Editing an antibody Fv against CyaY

The target was the iron-sulfur cluster assembly protein CyaY from Gammaproteobacteria.

Target sequence: MKDHEYHALVDAFFQYVEDTIDESYPDIDCERAGGILTLVFENKTKVILNKQEPLHQIWVATRENGYHFELQGEQWTDNRFGLEIKALLGKACSDQSGEPVTFP

Starting Fv, numbered sequentially along each chain: VH: EVQLVQSGAEVKKPGSSVKVSCKASGYTFTSYFMHWVRQAPGQGLEWIGEIYPKKDYTKYNQKFKDRATLTVDKSTSTAYMELSSLRSEDTAVYYCARLLERDEYGYLSVWGQGTLVTVSS VL: DIQMTQSPSSVSASVGDRVTITCKASQSINKYLAWYQQKPGKSPKLLIYKVGNLQSGVPSRFSDSGSGTDFTLTISSLQPEDFATYFCQQGLLLPATFGGGTKVEIK

Predicted starting complex, target first:
């Protein structure tokens, strides 16, 4: 995968997350800058999605843990347990917001 | 044993440049980000930037982006930090440091011994 | 950039005392904090990372706590080899940013 292909895929995914939050979860703030997407919750905790271009990964920092997602086929999966990124984000956002959050 | 060994102390005039070397051993040099941090006398630590040797990928603290250049020589497992247009406030000890794990931020577990750069008017 | 404010700037204590150092981030950093020890003329040494994770070889008298913006390093029973300067550092976002340091002096 070339670096420009990586950026195109990750930018599209960040936009999808941002759109999902903006449309359905108004109490969660999205901030996007410099290859970083930050979700800020009412309790002031964060979920941060960060481009790691040299590794072609998306790094996600939740309140509790960091995760490193690689593109496997058409899905971003964690390189240790095969956890899918939308499932992880749904769980973390649900935990930190106190309401059910999903990324279909 | 993982080690980072830096070049010796330097005395520089304002307006000049300095290039500090950091030779790595005991690990796969191209697989870890190398970080550069400085410490002015009596002051805290200040992050300069990072480099990923496998791809020559760099990221700089915006404060330094116009004056700092990070490079590597993969054949000698050596990282370099060059700082140009030196001023008296650049007087500091300059450190290279490696992350605790290749896939986590900012936790610098292995440090070079430091290189004192003195900029005197 | 995330500013790290550390206090106190110095503390004088006796061997056996409990020493507490605080660190405050200008915005939430969740648990992404590191503590370093630095002795005169030496490079920093990583003590604790990601709140609660003691680096190998660090004595158990060192501990930390906190989440969000407010963090604490504790030395439960100060030893003569613990007199040093201590720094916090946020490890969540680049640029990495450090507290101003706390010098621990033995009375």
């Amino acid at each position: 995968m070339k670096d420009h292909e990586y950026h195109a895929l990750v930018d599209a995914f960040f936009q999808y997350v941002e759109d999902t939050i903006d449309e359905s979860y108004p109490d969660i703030d999205c901030e996007r800058a410099g290859g970083i997407l930050t979700l800020v919750f009412e309790n002031k905790t964060k979920v941060i999605l960060n481009k790691q271009e040299p590794l072609h990964q998306i790094w996600v920092a939740t309140r509790e843990n960091g995760y490193h997602f690689e593109l496997q086929g058409e899905q971003w999966t964690d390189n240790r347990f095969g956890l899918e990124i939308k499932a992880l984000l749904g769980k973390a956002c649900s935990d930190q917001s106190g309401e059910p959050v999903t990324f279909p | 044993e993982v080690q980072l060994v830096q070049s010796g102390a330097e005395v520089k005039k304002p307006g000049s440049s300095v290039k500090v070397s950091c030779k790595a051993s005991g690990y796969t040099f191209t697989s870890y980000f190398m970080h550069w941090v400085r410490q002015a006398p009596g002051q805290g630590l200040e992050w300069i930037g990072e480099i990923y040797p496998k791809k020559d990928y760099t990221k700089y603290n915006q404060k330094f982006k116009d004056r700092a250049t990070l490079t590597v020589d993969k054949s000698t497992s050596t990282a370099y930090m060059e700082l140009s247009s030196l001023r008296s406030e650049d007087t500091a000890v300059y450190y290279c440091a490696r992350l605790l794990e290749r896939d986590e931020y900012g936790y610098l577990s292995v440090w070079g011994q430091g290189t004192l750069v003195t900029v005197s008017s | 950039d995330i500013q790290m404010t550390q206090s106190p700037s110095s503390v004088s204590a006796s061997v056996g005392d409990r020493v507490t150092i605080t660190c405050k981030a200008s915005q939430s950093i969740n648990k992404y904090l590191a503590w370093y020890q630095q002795k005169p003329g030496k490079s920093p040494k990583l003590l604790i990372y990601k709140v609660g994770n003691l680096q190998s070889g660090v004595p158990s008298r060192f501990s930390d706590s906190g989440s969000g913006t407010d963090f604490t390093l504790t030395i439960s029973s100060l030893q003569p080899e613990d007199f040093a300067t201590y720094f916090c550092q946020q490890g969540l976002l680049l640029p990495a940013t450090f507290g101003g340091g706390t010098k621990v002096e033995i009375k």

All structures and binding outcomes here were predicted by computation, and none was measured.

The first mutant was heavy-chain Y52W+K55L. Y52 lay against target P54 and L55, while heavy-chain K55 formed a salt bridge with target D3, touched P54 and hydrogen-bonded to its backbone. The modelled interaction got far weaker, and the starting design remained the parent sequence. No reliable pose emerged. Leucine cannot make lysine's polar bonds, and tryptophan may have crowded the site, but the effects were not separated.

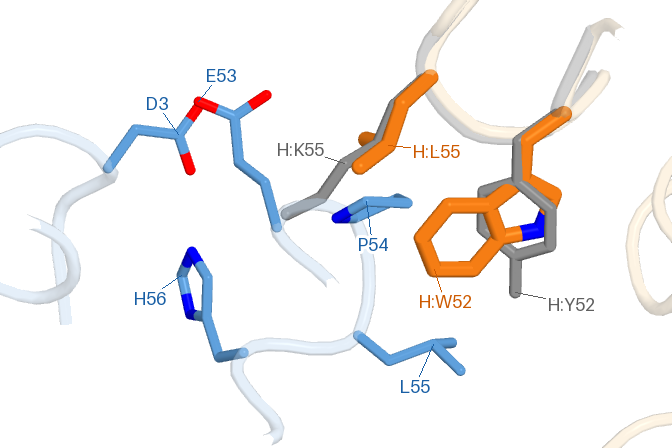
Heavy-chain Y52W+K55L laid onto the parent's pose, with old side chains gray, new ones orange, and target D3, P54, L55 and neighbours blue. Only one of the repeated predictions is pictured each time, with dashes for its possible hydrogen bonds; the description keeps to bonds found in a majority of the models.

Light-chain Y32T replaced a tyrosine that rested on target A61 and hydrogen-bonded to the backbone of T62 and N65. The result was a much weaker modelled interaction. The mutant could not be placed with confidence. Threonine keeps a hydroxyl, but it was probably too short to reach that backbone or cover A61.

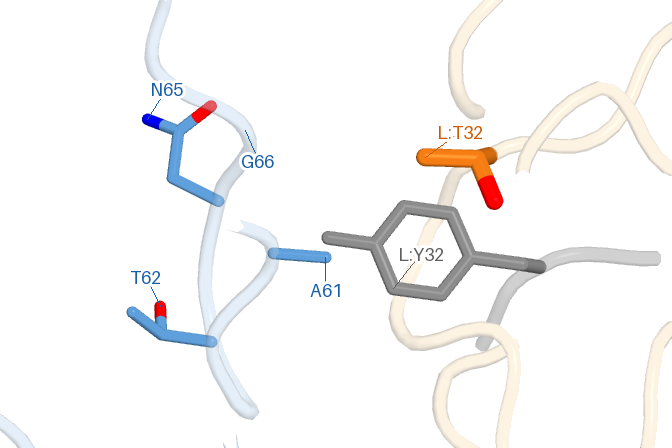
Light-chain Y32T beside target A61, T62, N65 and G66.

Next came heavy-chain Y105F + light-chain L94P. Y105 hydrogen-bonded to target N50 and leaned on W59, whereas L94 had no lasting target contact. The modelled interaction got stronger, and this mutant became the parent sequence. F105 gave up the hydrogen bond but lay across target W59, A61 and G66, and P94 met target I36. Heavy-chain K55 also gained a hydrogen bond to target H56, and light-chain N30 settled against target K46. Better nonpolar packing was a plausible reason, though neither edit could be credited alone.

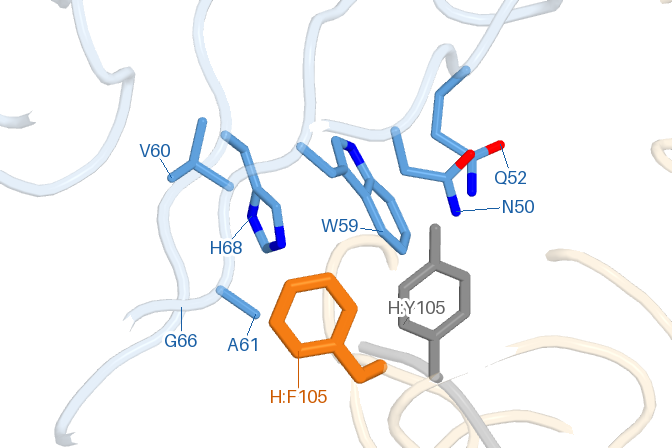
Heavy-chain Y105F among target residues including N50, W59, A61 and G66.

In heavy-chain E101D+R102Y, the old glutamate had no regular target contact and the arginine only grazed target W59. The modelled interaction was essentially unchanged, so the parent sequence was kept. D101 still lacked a partner, Y102 brushed target H68, and heavy-chain D103 lost its packing and backbone hydrogen bond with H68. These peripheral contacts seemed to matter little on balance.

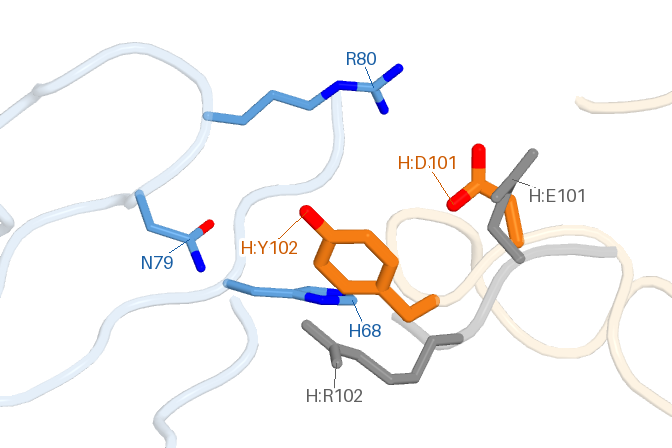
Heavy-chain E101D+R102Y with target H68, N79 and R80.

Light-chain S28I+P94M altered a serine that hydrogen-bonded to the backbone of target K44 and, through its own backbone, to K46, along with the proline touching target I36. This pair weakened the modelled interaction. I28 lay against both lysines and kept the bond to K46, but lost the one to K44. M94 made no stable contact, light-chain L93 left target I36, and heavy-chain Y57 left target E53. Either the missing hydroxyl or the uncovering of I36 could have been responsible.

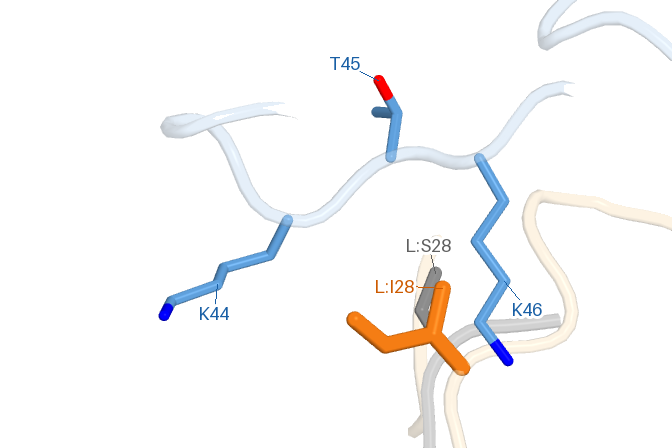
Light-chain S28I next to target K44, T45 and K46.

Heavy-chain F33V + light-chain Y32R changed the phenylalanine on target P54 and the tyrosine that engaged target A61, T62 and N65. The modelled interaction weakened sharply, and no trustworthy pose was found. Valine has less reach than phenylalanine, and arginine is flexible and charged where tyrosine offers a rigid ring. Given Y32T, losing the tyrosine might have been enough, so the cost of F33V stayed unknown.

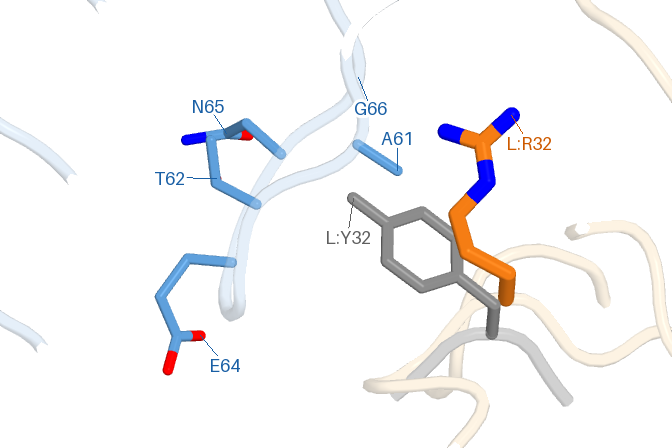
Light-chain Y32R with target A61, T62, E64, N65 and G66.

Heavy-chain L108E put an acid in place of a CDR-H3 leucine that had no persistent target contact. A far weaker modelled interaction followed. E108 did not engage the target either, but other heavy-chain contacts shifted. F105 lost target W59, D103 lost its backbone bond to target H68, and Y57 lost target E53, while F33 reached target Q52 and R102 reached target N50 and A61. The leucine may have supported the loop's shape from within the antibody.

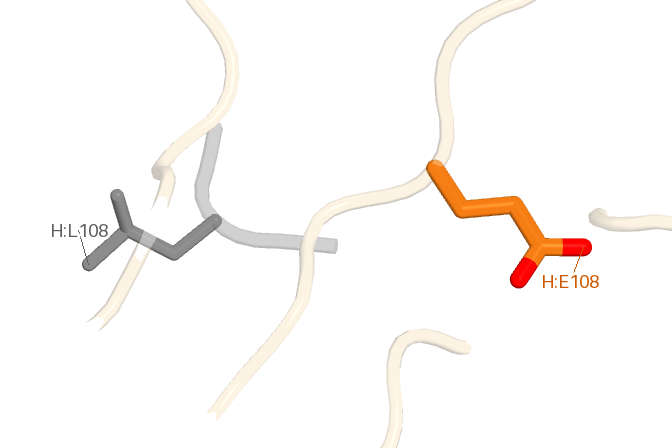
Heavy-chain L108E, with the parent laid onto the mutant's pose and no target residue near enough to draw.

The next mutant was heavy-chain D103W+F105Y. D103 touched target H68 and bonded to it through its own backbone, and F105 covered target W59, A61 and G66. The modelled interaction became much weaker, with no dependable pose. Tyrosine at 105 had been compatible with a pose in the starting design, which cast suspicion on the bulky tryptophan, although that edit was not tested alone.

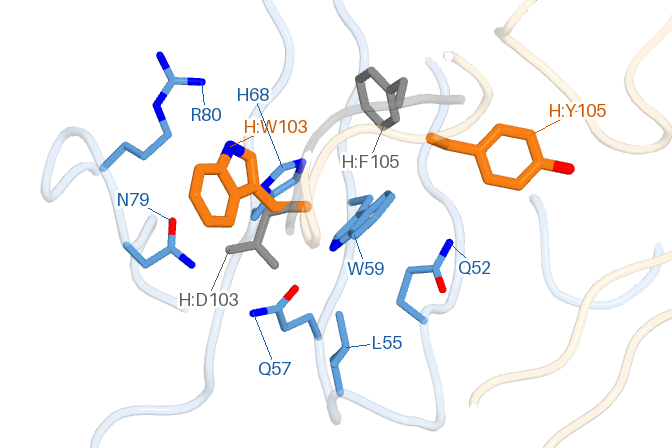
Heavy-chain D103W+F105Y among target residues including Q52, W59, H68 and R80.

Heavy-chain Y52M exchanged the ring lying against target P54 and L55 for a flexible side chain. The modelled interaction got weaker. M52 retained only P54, heavy-chain K55 lost its bond to the P54 backbone, and light-chain N30 no longer nestled against target K46. Tyrosine's broad face probably spanned this helical patch better and helped position the nearby heavy-chain lysine.

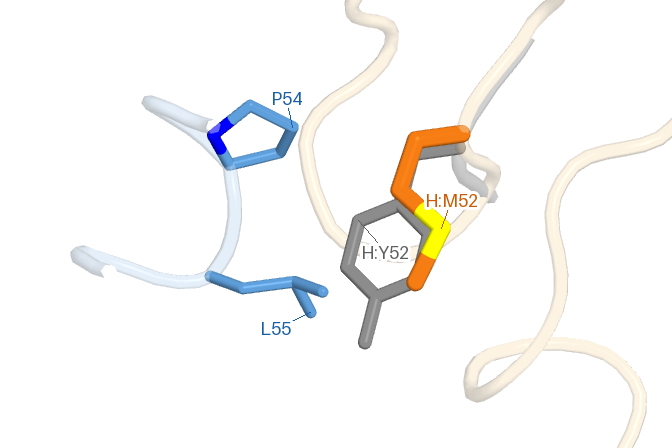
Heavy-chain Y52M beside target P54 and L55.

Light-chain L92V shortened a side chain in contact with target I48. This strengthened the modelled interaction, and the edit joined the parent sequence. V92 still touched I48, light-chain S28 added packing against target K46, and light-chain L93 lost target I36. The smaller residue may have let the light chain settle closer to K46 while preserving the hydrophobic contact.

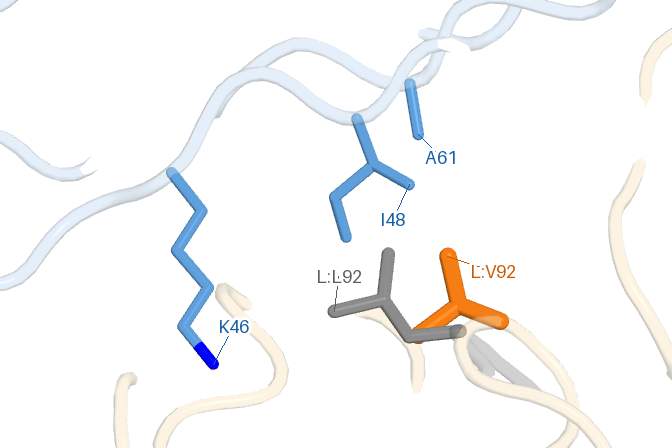
Light-chain L92V with target K46, I48 and A61.

Heavy-chain L100P+R102Q replaced a leucine with no consistent target contact and an arginine that now just skimmed target R80. The modelled interaction grew stronger, and both edits were carried forward. P100 had no lasting contact either, and Q102 skimmed R80 as before, so the contacts did not explain the gain. Proline may have stiffened the loop, or removing the charge may have helped.

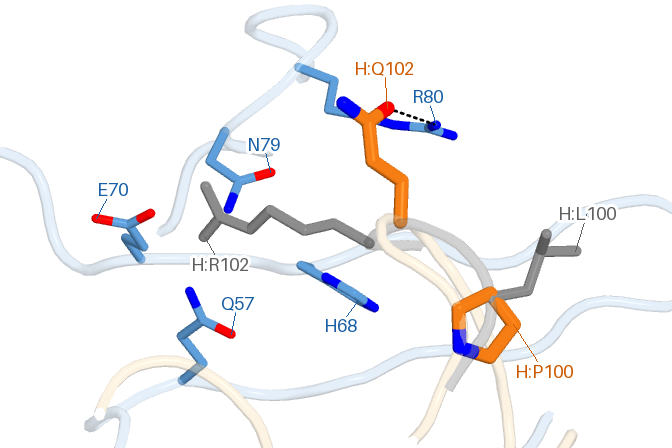
Heavy-chain L100P+R102Q near target Q57, H68, E70, N79 and R80.

In heavy-chain E104Y+G106D, the glutamate had lightly touched target W59 and H68, and the glycine had no regular target partner. The modelled interaction came out weaker. Y104 grazed target H68 and R80, D106 found no partner, and heavy-chain K55 picked up a hydrogen bond to target H56. These contacts offered no clear explanation, though the loop may have needed glycine's backbone freedom.

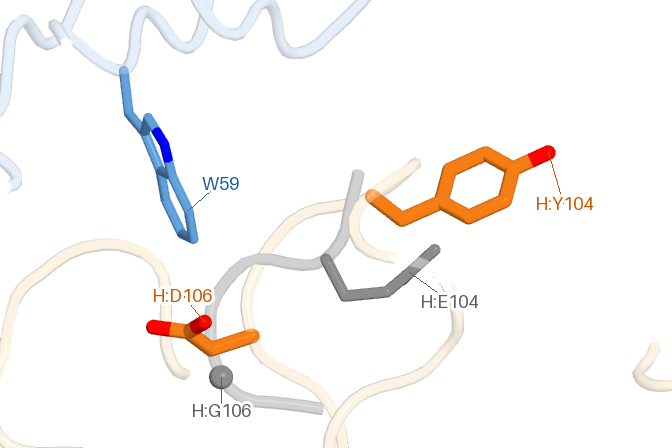
Heavy-chain E104Y+G106D with target W59.

Heavy-chain L108E was then tried on the updated parent sequence, where the leucine still lacked any sustained target contact. The modelled interaction again got far weaker, this time without a credible pose. Seeing this in both backgrounds supported a structural role for the leucine that a charged residue could not fill.

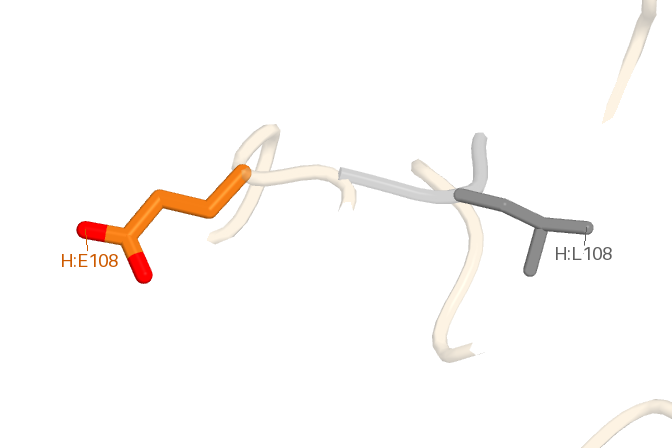
Heavy-chain L108E laid onto the parent's pose, with no target residue within drawing range.

Light-chain Y32N substituted a small amide for the tyrosine that covered target A61 and bonded to the T62 and N65 backbone. The modelled interaction was greatly weakened, and the pose was too uncertain to read. As with threonine, the ability to hydrogen-bond apparently could not replace the ring's surface and reach.

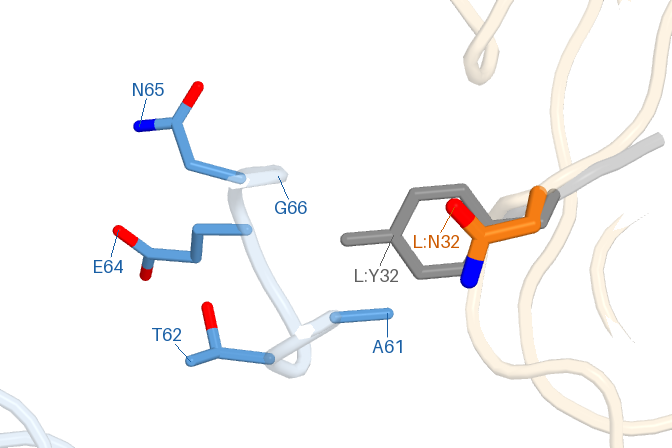
Light-chain Y32N beside target A61, T62, E64, N65 and G66.

Heavy-chain Y107D changed a tyrosine with no stable hold on the target. The modelled interaction stayed about level, and the edit was not kept. D107 made no lasting contact, but heavy-chain F105 left target W59, A61 and G66. Meanwhile heavy-chain E101 met W59, heavy-chain D103 gained a hydrogen bond to target H68, and light-chain K50 gained one to target N65. The new contacts may have offset the lost ones.

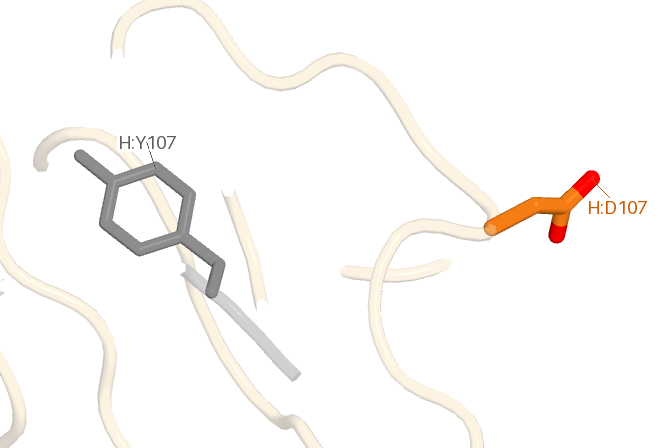
Heavy-chain Y107D, with the parent laid onto the mutant's pose and no target residue close enough to show.

Heavy-chain G106D+S109D placed acids at positions that had no enduring target contact. It gave a weaker modelled interaction. Neither aspartate engaged the target, and heavy-chain F105 lost target W59, A61 and G66, while heavy-chain E104 moved against G66. Added charge or lost flexibility probably reshaped the loop. G106D was shared with an earlier weaker mutant but was never isolated.

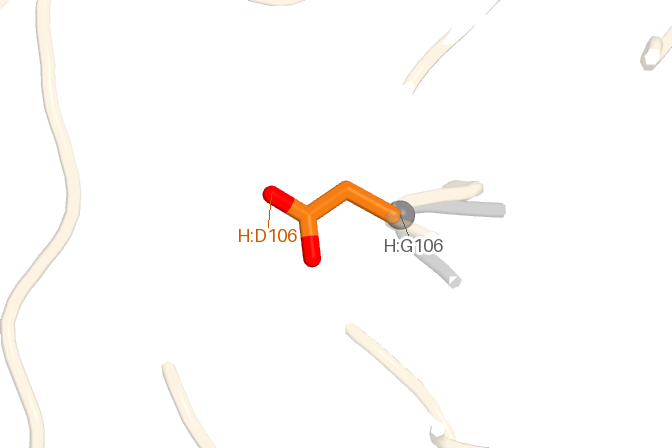
Heavy-chain G106D, with no target residue near enough to appear.

The best design carried heavy-chain L100P+R102Q+Y105F and light-chain L92V+L94P. Its modelled interaction was far stronger than the starting design's, and its interface was predicted with confidence.

Final sequence: VH: EVQLVQSGAEVKKPGSSVKVSCKASGYTFTSYFMHWVRQAPGQGLEWIGEIYPKKDYTKYNQKFKDRATLTVDKSTSTAYMELSSLRSEDTAVYYCARLPEQDEFGYLSVWGQGTLVTVSS VL: DIQMTQSPSSVSASVGDRVTITCKASQSINKYLAWYQQKPGKSPKLLIYKVGNLQSGVPSRFSDSGSGTDFTLTISSLQPEDFATYFCQQGVLPPATFGGGTKVEIK

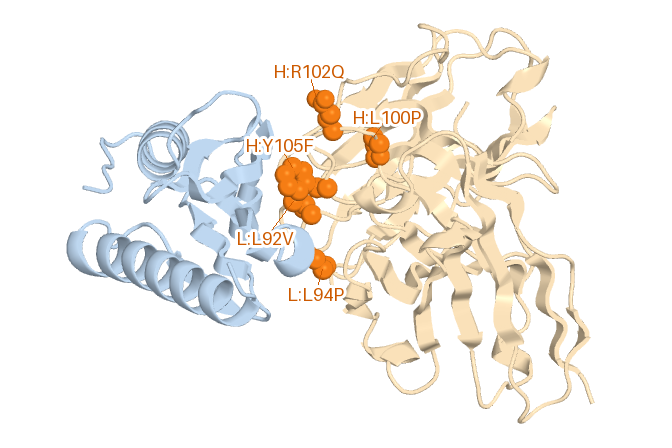
The whole final complex, with the target pale blue, the binder pale orange and side chains differing from the start as orange spheres.

On the light chain, the predictions favored tyrosine at 32, covering target A61 and bonding to the T62 and N65 backbone. Around it, the best design kept polar residues: Q27, S28 and N30 hydrogen-bonded along target K44, K46 and T62, and K31 formed a salt bridge with target E64. Target I48 and I36 suited compact nonpolar partners, with light-chain V92 and L93 on the former and P94 on the latter.

On the heavy chain, the favored design surrounded target E53, P54 and L55 with the aromatic residues F33, Y52 and Y57, while its K55 bonded to the P54 backbone. Phenylalanine at 105 covered target W59, A61 and G66, from a loop carrying P100 and Q102, which were favored as a pair despite little contact.

The predictions argued against replacing light-chain Y32 or heavy-chain Y52, and against an acid at heavy-chain 108, even though that position had no lasting hold on the target. More tentatively, because the edits came in pairs, they disfavored isoleucine at light-chain 28, methionine at light-chain 94, tryptophan at heavy-chain 103 and aspartate at heavy-chain 106.